Client: The target is a YolD-like family protein from Bacillaceae: MIRDRGLKKWKGFFMPEHISMLNKCYVDGKKLKKPVIDEQEFEEIGVIVMESLNYLVQIKLTVWQEGYFKYHSGVVSKVDQLMKYILLEIEGRNERIMIGNITGAERI

The starting nanobody, numbered sequentially along its chain, is: QLQLQESGPGLVKPSETLSLTCTVSGGSVSDGRAQWGWIRQPPGKGLEWIGHINYNGYTKYNPSLENRVTISVDTSKNQFSLKLSSVTAADTAVYYCARIKLSFFSGVEVDDRGQGTLVTVSS

The two are predicted to dock like this:
Amino acid sequence: MIRDRGLKKWKGFFMPEHISMLNKCYVDGKKLKKPVIDEQEFEEIGVIVMESLNYLVQIKLTVWQEGYFKYHSGVVSKVDQLMKYILLEIEGRNERIMIGNITGAERI
Amino acid sequence: QLQLQESGPGLVKPSETLSLTCTVSGGSVSDGRAQWGWIRQPPGKGLEWIGHINYNGYTKYNPSLENRVTISVDTSKNQFSLKLSSVTAADTAVYYCARIKLSFFSGVEVDDRGQGTLVTVSS
Repeated sequence: MIRDRGLKKWKGFFMPEHISMLNKCYVDGKKLKKPVIDEQEFEEIGVIVMESLNYLVQIKLTVWQEGYFKYHSGVVSKVDQLMKYILLEIEGRNERIMIGNITGAERI
Repeated sequence: QLQLQESGPGLVKPSETLSLTCTVSGGSVSDGRAQWGWIRQPPGKGLEWIGHINYNGYTKYNPSLENRVTISVDTSKNQFSLKLSSVTAADTAVYYCARIKLSFFSGVEVDDRGQGTLVTVSS
């Protein structure tokens, strides 16, 4: 698995001193590029998502959304293979997430 | 080469527990990208899922059987097993153990299965 994090592109942009700006807020004036996920990475994400759907286990997803990475934790309640989205149940509400925007998955 | 082999009694009396073991060779039940399942086919009928389990012990069962079924994994013996309690003649079937793969696009696939073993429920 090889992922271009774009660190080279952000060299001059990362001159701020405060670490909190390096997490999320630092890029508020410039959106991040959507990462390219290779086939093996995507297969592994699929296994974790489908385990959550089938076994009702909580997982953490990394989602590219509106130019930013967001993190959602919950239980997958639906996978729609035709329309290419999932529903992630978070605190009793379903969050609709496009499969193409999922960039990571972790078992928790 | 992955191989799966069912073992257990071929005859079970009504009201007793049907117990089968699947021995896996050429692969590991601890493979985090695969799940292990049981399928049956009653005489003259179609295939019916019983349930499946991953190496961590999480299970999903066919709702019609879930109150009577237990699937478990023994990683030290590289085996997984089926127990179906309170059997009746309706549980007479050929039972198959299988390796399953879950994926976004294909859903549930049977990657490999055993040859099957007939279990007859009869007095």

Consultant: None of these binders has been made or tested, so all structures and binding effects are predictions.

Client: The first design is N56→F/I100→V/S103→L. Binder N56 and I100 have no steady contacts, and S103 grazes target M50 and Q81. What happens?

Consultant: Predicted affinity decreases, so the start remains the working design. The variant has no reliable placement on the target, and no single edit can be blamed.

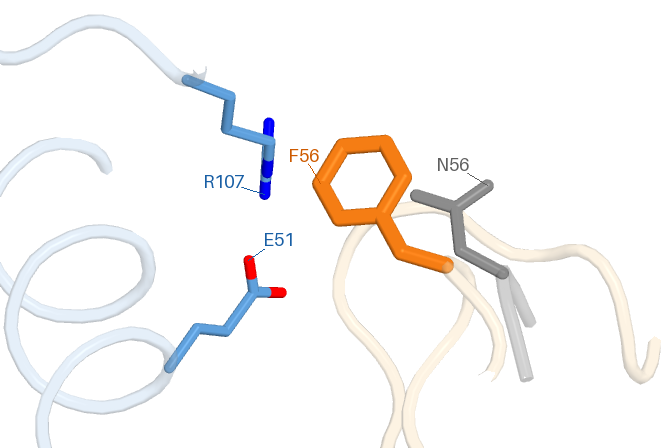
N56→F is overlaid on the earlier pose near target E51 and R107, with the old side chain gray, the new one orange and target residues blue. Each close-up shows one of several predicted models, with close polar atoms joined by dashes; a bond that most other predictions lack is treated as absent in the text.

Client: What about F104→W, in CDR3? The phenylalanine lies against target F42, I45, G46, V49 and I99, with a backbone hydrogen bond to Q81.

Consultant: It is predicted to bind better and becomes the working design. Tryptophan keeps those contacts and adds target M50, probably filling this hydrophobic patch more completely. The pose shifts, and binder G32 loses its backbone hydrogen bond to target R107.

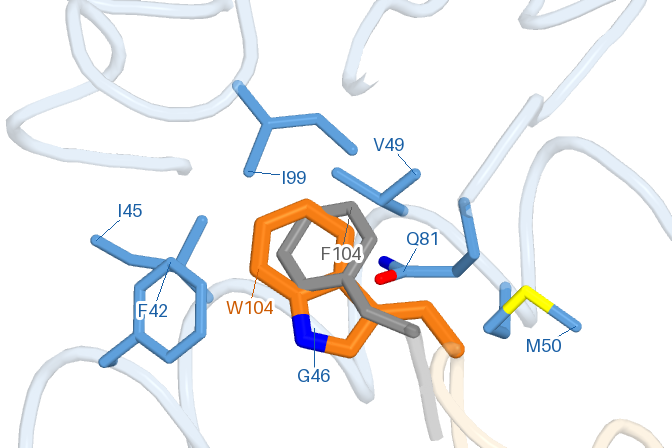
F104→W is shown among target F42, I45, G46, V49, M50, Q81 and I99.

Client: In CDR2, H52 rests against target N54 and Y55 and hydrogen-bonds to that tyrosine. How does H52→Q fare?

Consultant: Computed binding goes down sharply, and no dependable pose emerges. Glutamine can also form hydrogen bonds, so the flat histidine ring may supply a fit that a flexible amide cannot.

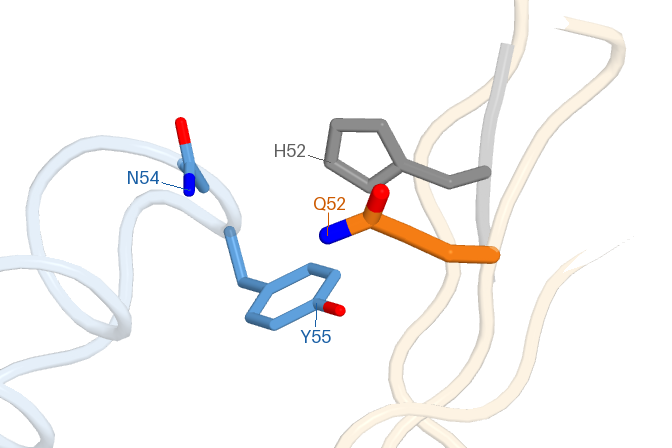
H52→Q appears beside target N54 and Y55.

Client: And W104→A, where the tryptophan covers the target's hydrophobic patch?

Consultant: That design underperforms badly in silico and has no convincing bound position. A methyl group presumably leaves most of the patch uncovered, which suggests that W104 is an anchor.

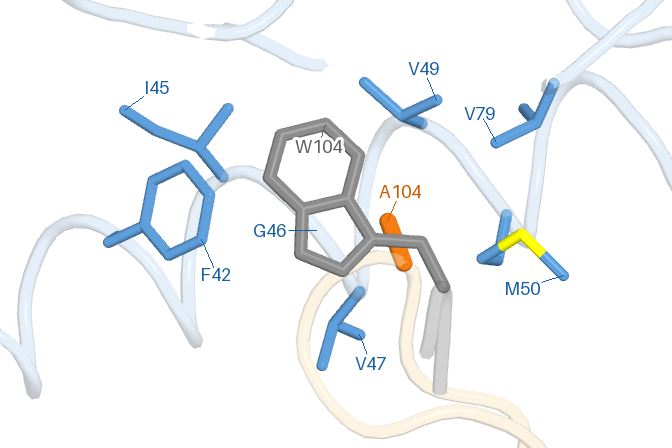
W104→A is overlaid on the earlier pose near target F42, I45, G46, V49 and M50.

Client: I53→N changes a CDR2 residue that only brushes target Y55. Does it matter?

Consultant: Predicted affinity decreases, and the placement becomes uncertain. So faint a contact hardly explains this; isoleucine may instead support the loop's shape.

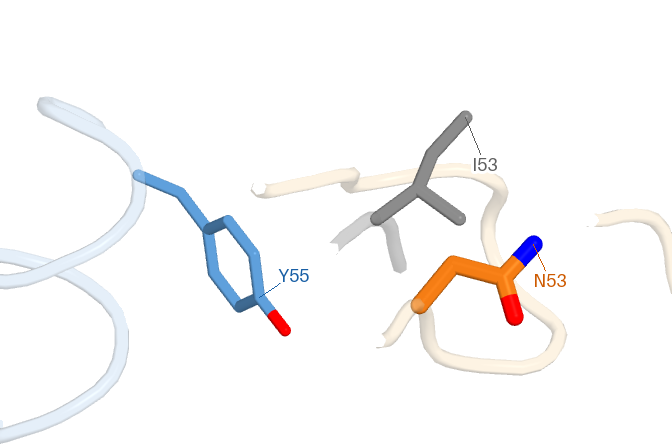
I53→N is shown with target Y55.

Client: What does N56→S do? This CDR2 asparagine has no lasting contact with the target.

Consultant: Computed binding is essentially unchanged. Serine finds no steady partner either, so one small polar residue seems as suitable as the other. The working design keeps N56.

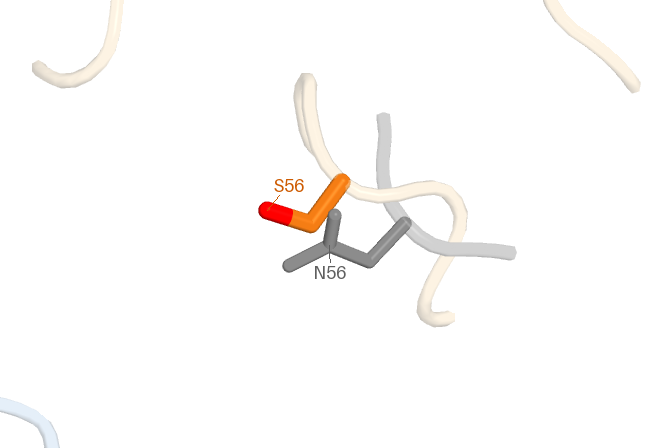
N56→S is shown with no target residue near enough to draw.

Client: Take Y58→I/S103→F/F105→W. Binder Y58 contacts target Y55 and V57, S103 grazes M50, and F105 leans on F42.

Consultant: The combination is predicted to bind far worse, with no trustworthy pose. Losing the CDR2 ring or crowding CDR3 could be responsible, but the effects cannot be separated.

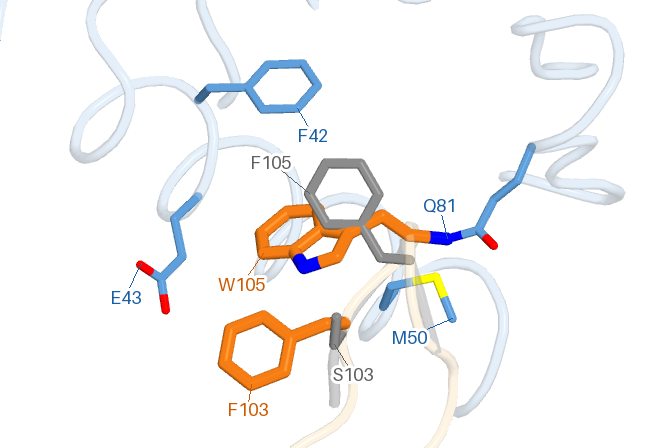
F105→W and S103→F appear with target F42, E43, M50 and Q81.

Client: What if the only edit is F105→T, replacing the ring that meets target F42?

Consultant: Predicted affinity increases, and T105 is carried forward. The pose shifts, and threonine merely skims target Q81. The contacts don't explain the gain, though a smaller neighbor might let W104 settle more comfortably.

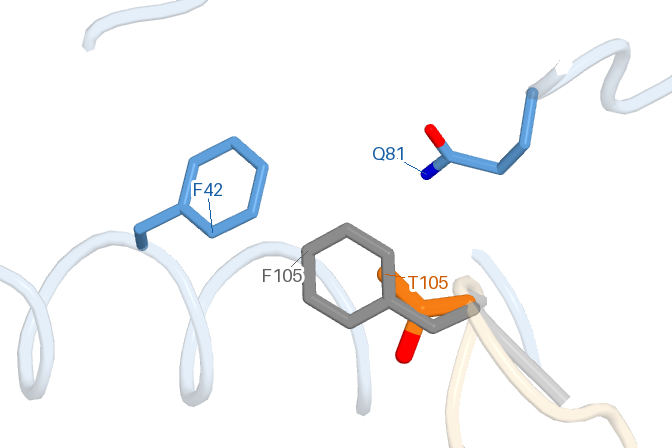
F105→T is shown near target F42 and Q81.

Client: Back in CDR2, how about I53→L/Y58→F/K60→F? I53 brushes target Y55, Y58 lies against target Y55 and V57, and K60 against target N54 and Y55.

Consultant: Computed binding goes down steeply, and the complex cannot be modelled with confidence. Losing the tyrosine hydroxyl or the lysine's flexible, charged chain may hurt, but neither change is isolated.

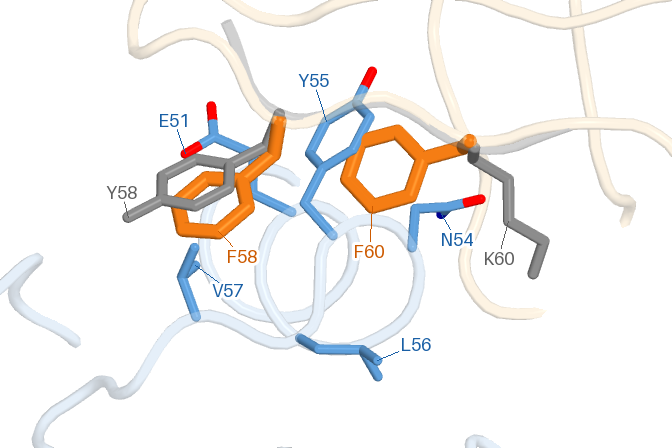
Y58→F and K60→F are overlaid on the earlier pose by target E51, N54, Y55, L56 and V57.

Client: In CDR1, R33 has no steady target contact. What comes of R33→W?

Consultant: It outperforms the working design in silico and replaces it. Tryptophan lies against target E44, V47 and I48, probably covering nonpolar helix surface that arginine leaves unused. As the pose shifts, binder G32 regains its backbone hydrogen bond to target R107, the binder's own Y55 meets that arginine, and binder K101 reaches target V47.

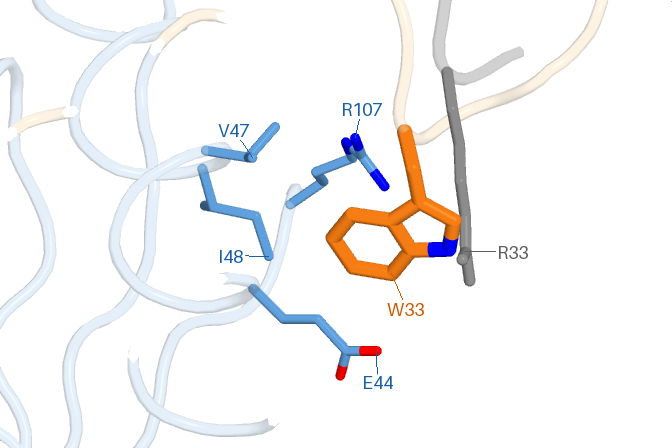
R33→W is shown with target E44, V47, I48 and R107.

Client: Consider N54→F/Y58→H/K101→R. Binder N54 touches target Y55, Y58 touches target Y55 and V57, and K101 contacts V47 while forming a salt bridge with E43.

Consultant: Predicted affinity decreases greatly. In a shifted pose, F54 meets target E51, Y55 and V57, while H58 touches target Y55 and hydrogen-bonds to its backbone. R101 contacts target W10 and V47 but lacks the E43 bridge. Binder W33 trades target E44 and V47 for R107, and G32 loses its hydrogen bond. New links, including a salt bridge from binder R113 to target D4, apparently cannot compensate.

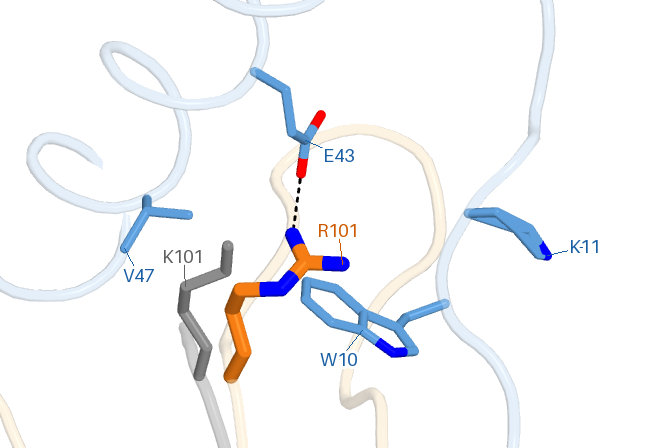
K101→R is shown near target W10, K11, E43 and V47, with the old binder overlaid on the new pose.

Client: Q35 in CDR1 hydrogen-bonds to target E51 and touches target Y55. What about Q35→Y?

Consultant: This one is predicted to bind much worse. Tyrosine keeps both partners, but binder K101 loses target V47, and binder L102 loses target N54 and Y55. The larger ring may push CDR3 away from the helix.

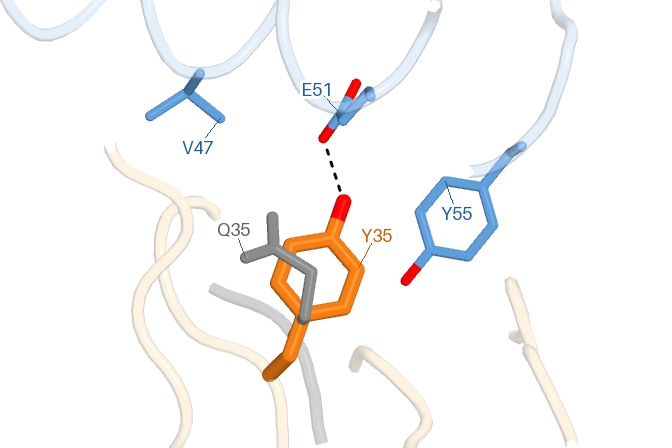
Q35→Y appears with target V47, E51 and Y55.

Client: And S103→N, where the CDR3 serine just grazes target M50?

Consultant: Computed binding goes down. Asparagine makes the same faint contact, while binder K101 loses target V47. Perhaps the extra bulk disturbs the loop without adding anything useful.

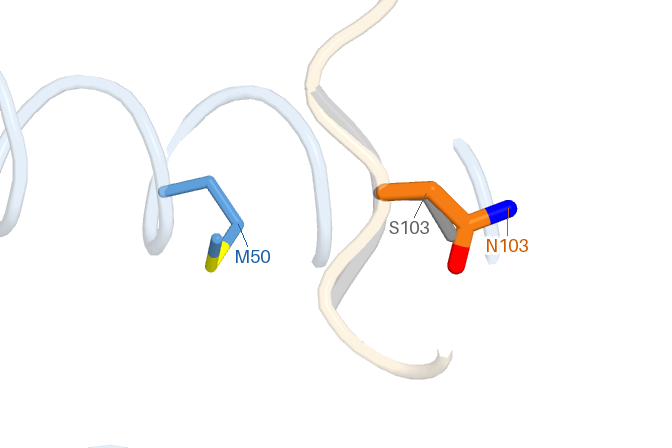
S103→N is shown beside target M50.

Client: How does G32→Q/W33→Y/K101→R compare? G32 has its backbone bond to target R107, W33 covers E44, V47 and I48, and K101 pairs with E43 and touches V47.

Consultant: Predicted affinity increases, and all three edits enter the working design. Each new residue keeps its predecessor's contacts. Elsewhere, binder N54 now touches and hydrogen-bonds to target E51, and binder K60 hydrogen-bonds to target N54. A better seating of CDR2 may explain the gain, though no individual edit can be credited.

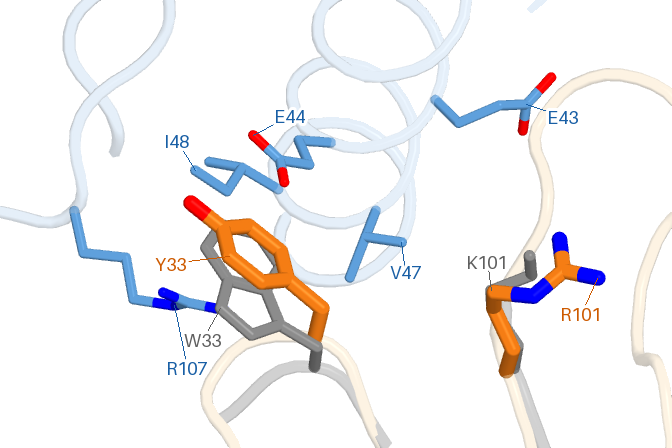
W33→Y and K101→R appear with target E43, E44, V47, I48 and R107.

Client: Binder Q32 holds target R107 through a backbone hydrogen bond. What does Q32→D do?

Consultant: It underperforms in silico. Aspartate makes no steady contact, despite a charge complementary to arginine's. Binder Y33 exchanges target E44 and V47 for R107, and binder N54 loses its hydrogen bond to target E51. A negative charge may sit poorly near this glutamate-rich helix.

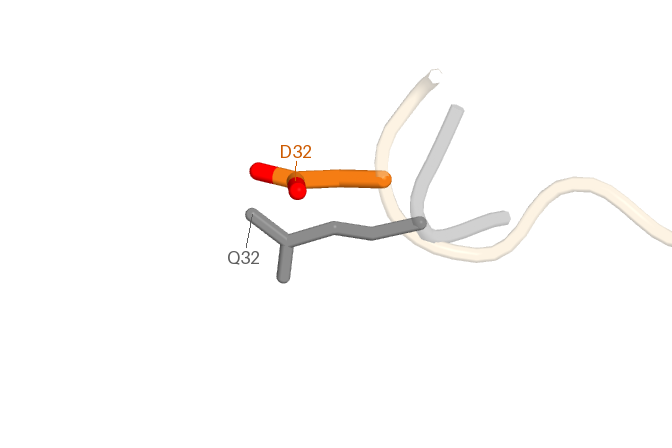
Q32→D is shown with the old binder overlaid on the new pose and no target residue near enough to draw.

Client: What about W104→Y? The tryptophan now contacts target F42, I45, G46, V49, M50, I99 and I102, with its backbone bonded to Q81.

Consultant: Computed binding goes down by a wide margin, and no reliable pose remains. Tyrosine is smaller than tryptophan and, unlike phenylalanine, brings a hydroxyl that is probably costly to bury here.

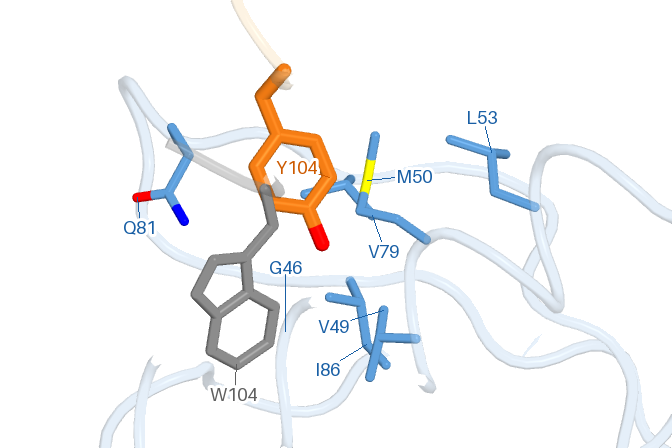
W104→Y is overlaid on the earlier pose near target G46, V49, M50, L53, V79, Q81 and I86.

Client: Binder T105 lightly touches target F42, E43 and Q81. How does T105→F fare in this setting?

Consultant: It is predicted to bind worse. Phenylalanine rests on target F42 and makes a backbone hydrogen bond to Q81, but W104 loses target I102. This agrees with the earlier comparison and suggests that a ring here compromises the anchor's fit.

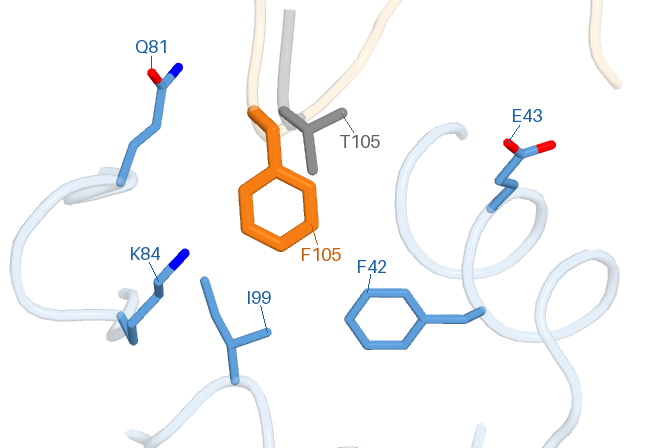
T105→F is shown with target F42, E43, Q81, K84 and I99.

Client: And Y33→R/N54→F/Y58→L? Y33 covers target E44, V47 and I48. Binder N54 bonds to target E51 and touches target Y55, while Y58 meets target Y55 and V57.

Consultant: Predicted affinity decreases sharply, and the pose shifts. R33 has no steady contact, F54 keeps its neighbors without the hydrogen bond, and L58 retains only target Y55. Binder Q32 and Y55 both release target R107, although binder S103 gains a hydrogen bond to target E43. Losing the ring at 33 plausibly contributes, given the earlier R33→W result.

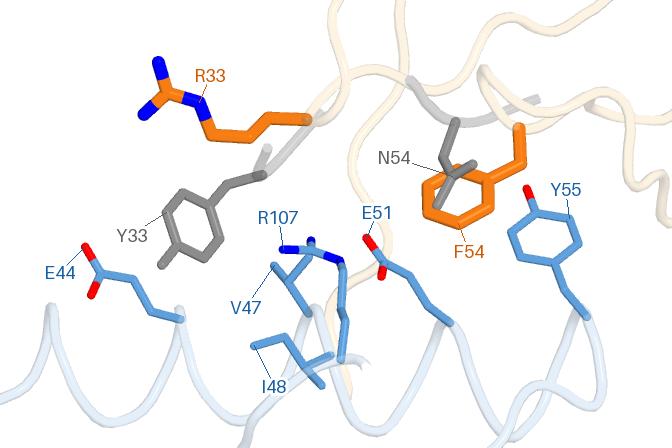
N54→F and Y33→R appear with target E44, V47, I48, E51, Y55 and R107.

Client: Which design is best overall?

Consultant: The one carrying G32→Q/R33→Y/K101→R/F104→W/F105→T. It is predicted to bind far better than the start, with a confidently modelled interface.

Its sequence is: QLQLQESGPGLVKPSETLSLTCTVSGGSVSDQYAQWGWIRQPPGKGLEWIGHINYNGYTKYNPSLENRVTISVDTSKNQFSLKLSSVTAADTAVYYCARIRLSWTSGVEVDDRGQGTLVTVSS

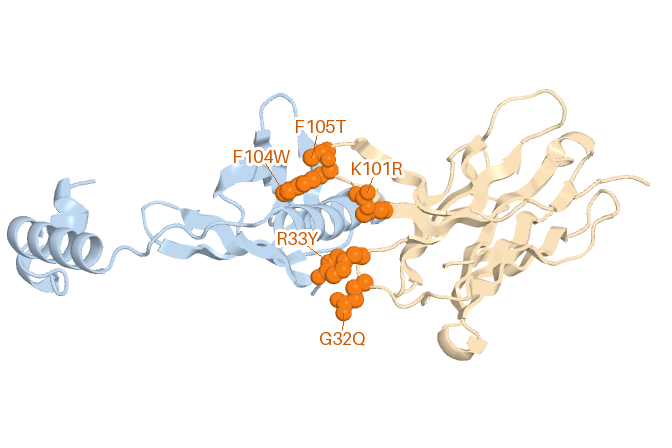
The whole final complex shows the target in pale blue, the binder in pale orange and the side chains that differ from the start as orange spheres.

Client: So what does this target want from a binder?

Consultant: The predictions favor tryptophan at binder position 104, covering the hydrophobic patch around target F42, V49, M50 and I99. Phenylalanine serves less well, and alanine and tyrosine very poorly. Small neighbors are preferred, with serine at 103 and threonine at 105.

They also favor an aromatic ring at binder 33 against target E44, V47 and I48. The best designs keep a positive side chain at 101 for target E43, leucine at 102 along the helix, and a backbone hydrogen bond from 32 to target R107. Around target E51, N54, Y55 and V57, the favored binder residues are Q35, H52, N54, Y58 and K60, which combine hydrogen bonding with close packing.

The predictions argue against aspartate at binder 32, tyrosine at 35, glutamine at 52 and asparagine at 53 or 103. Every design replacing Y58 also does far worse in silico, though always alongside other edits. Judge each edit across the whole interface, since a side chain can gain contacts of its own while its neighbors lose theirs.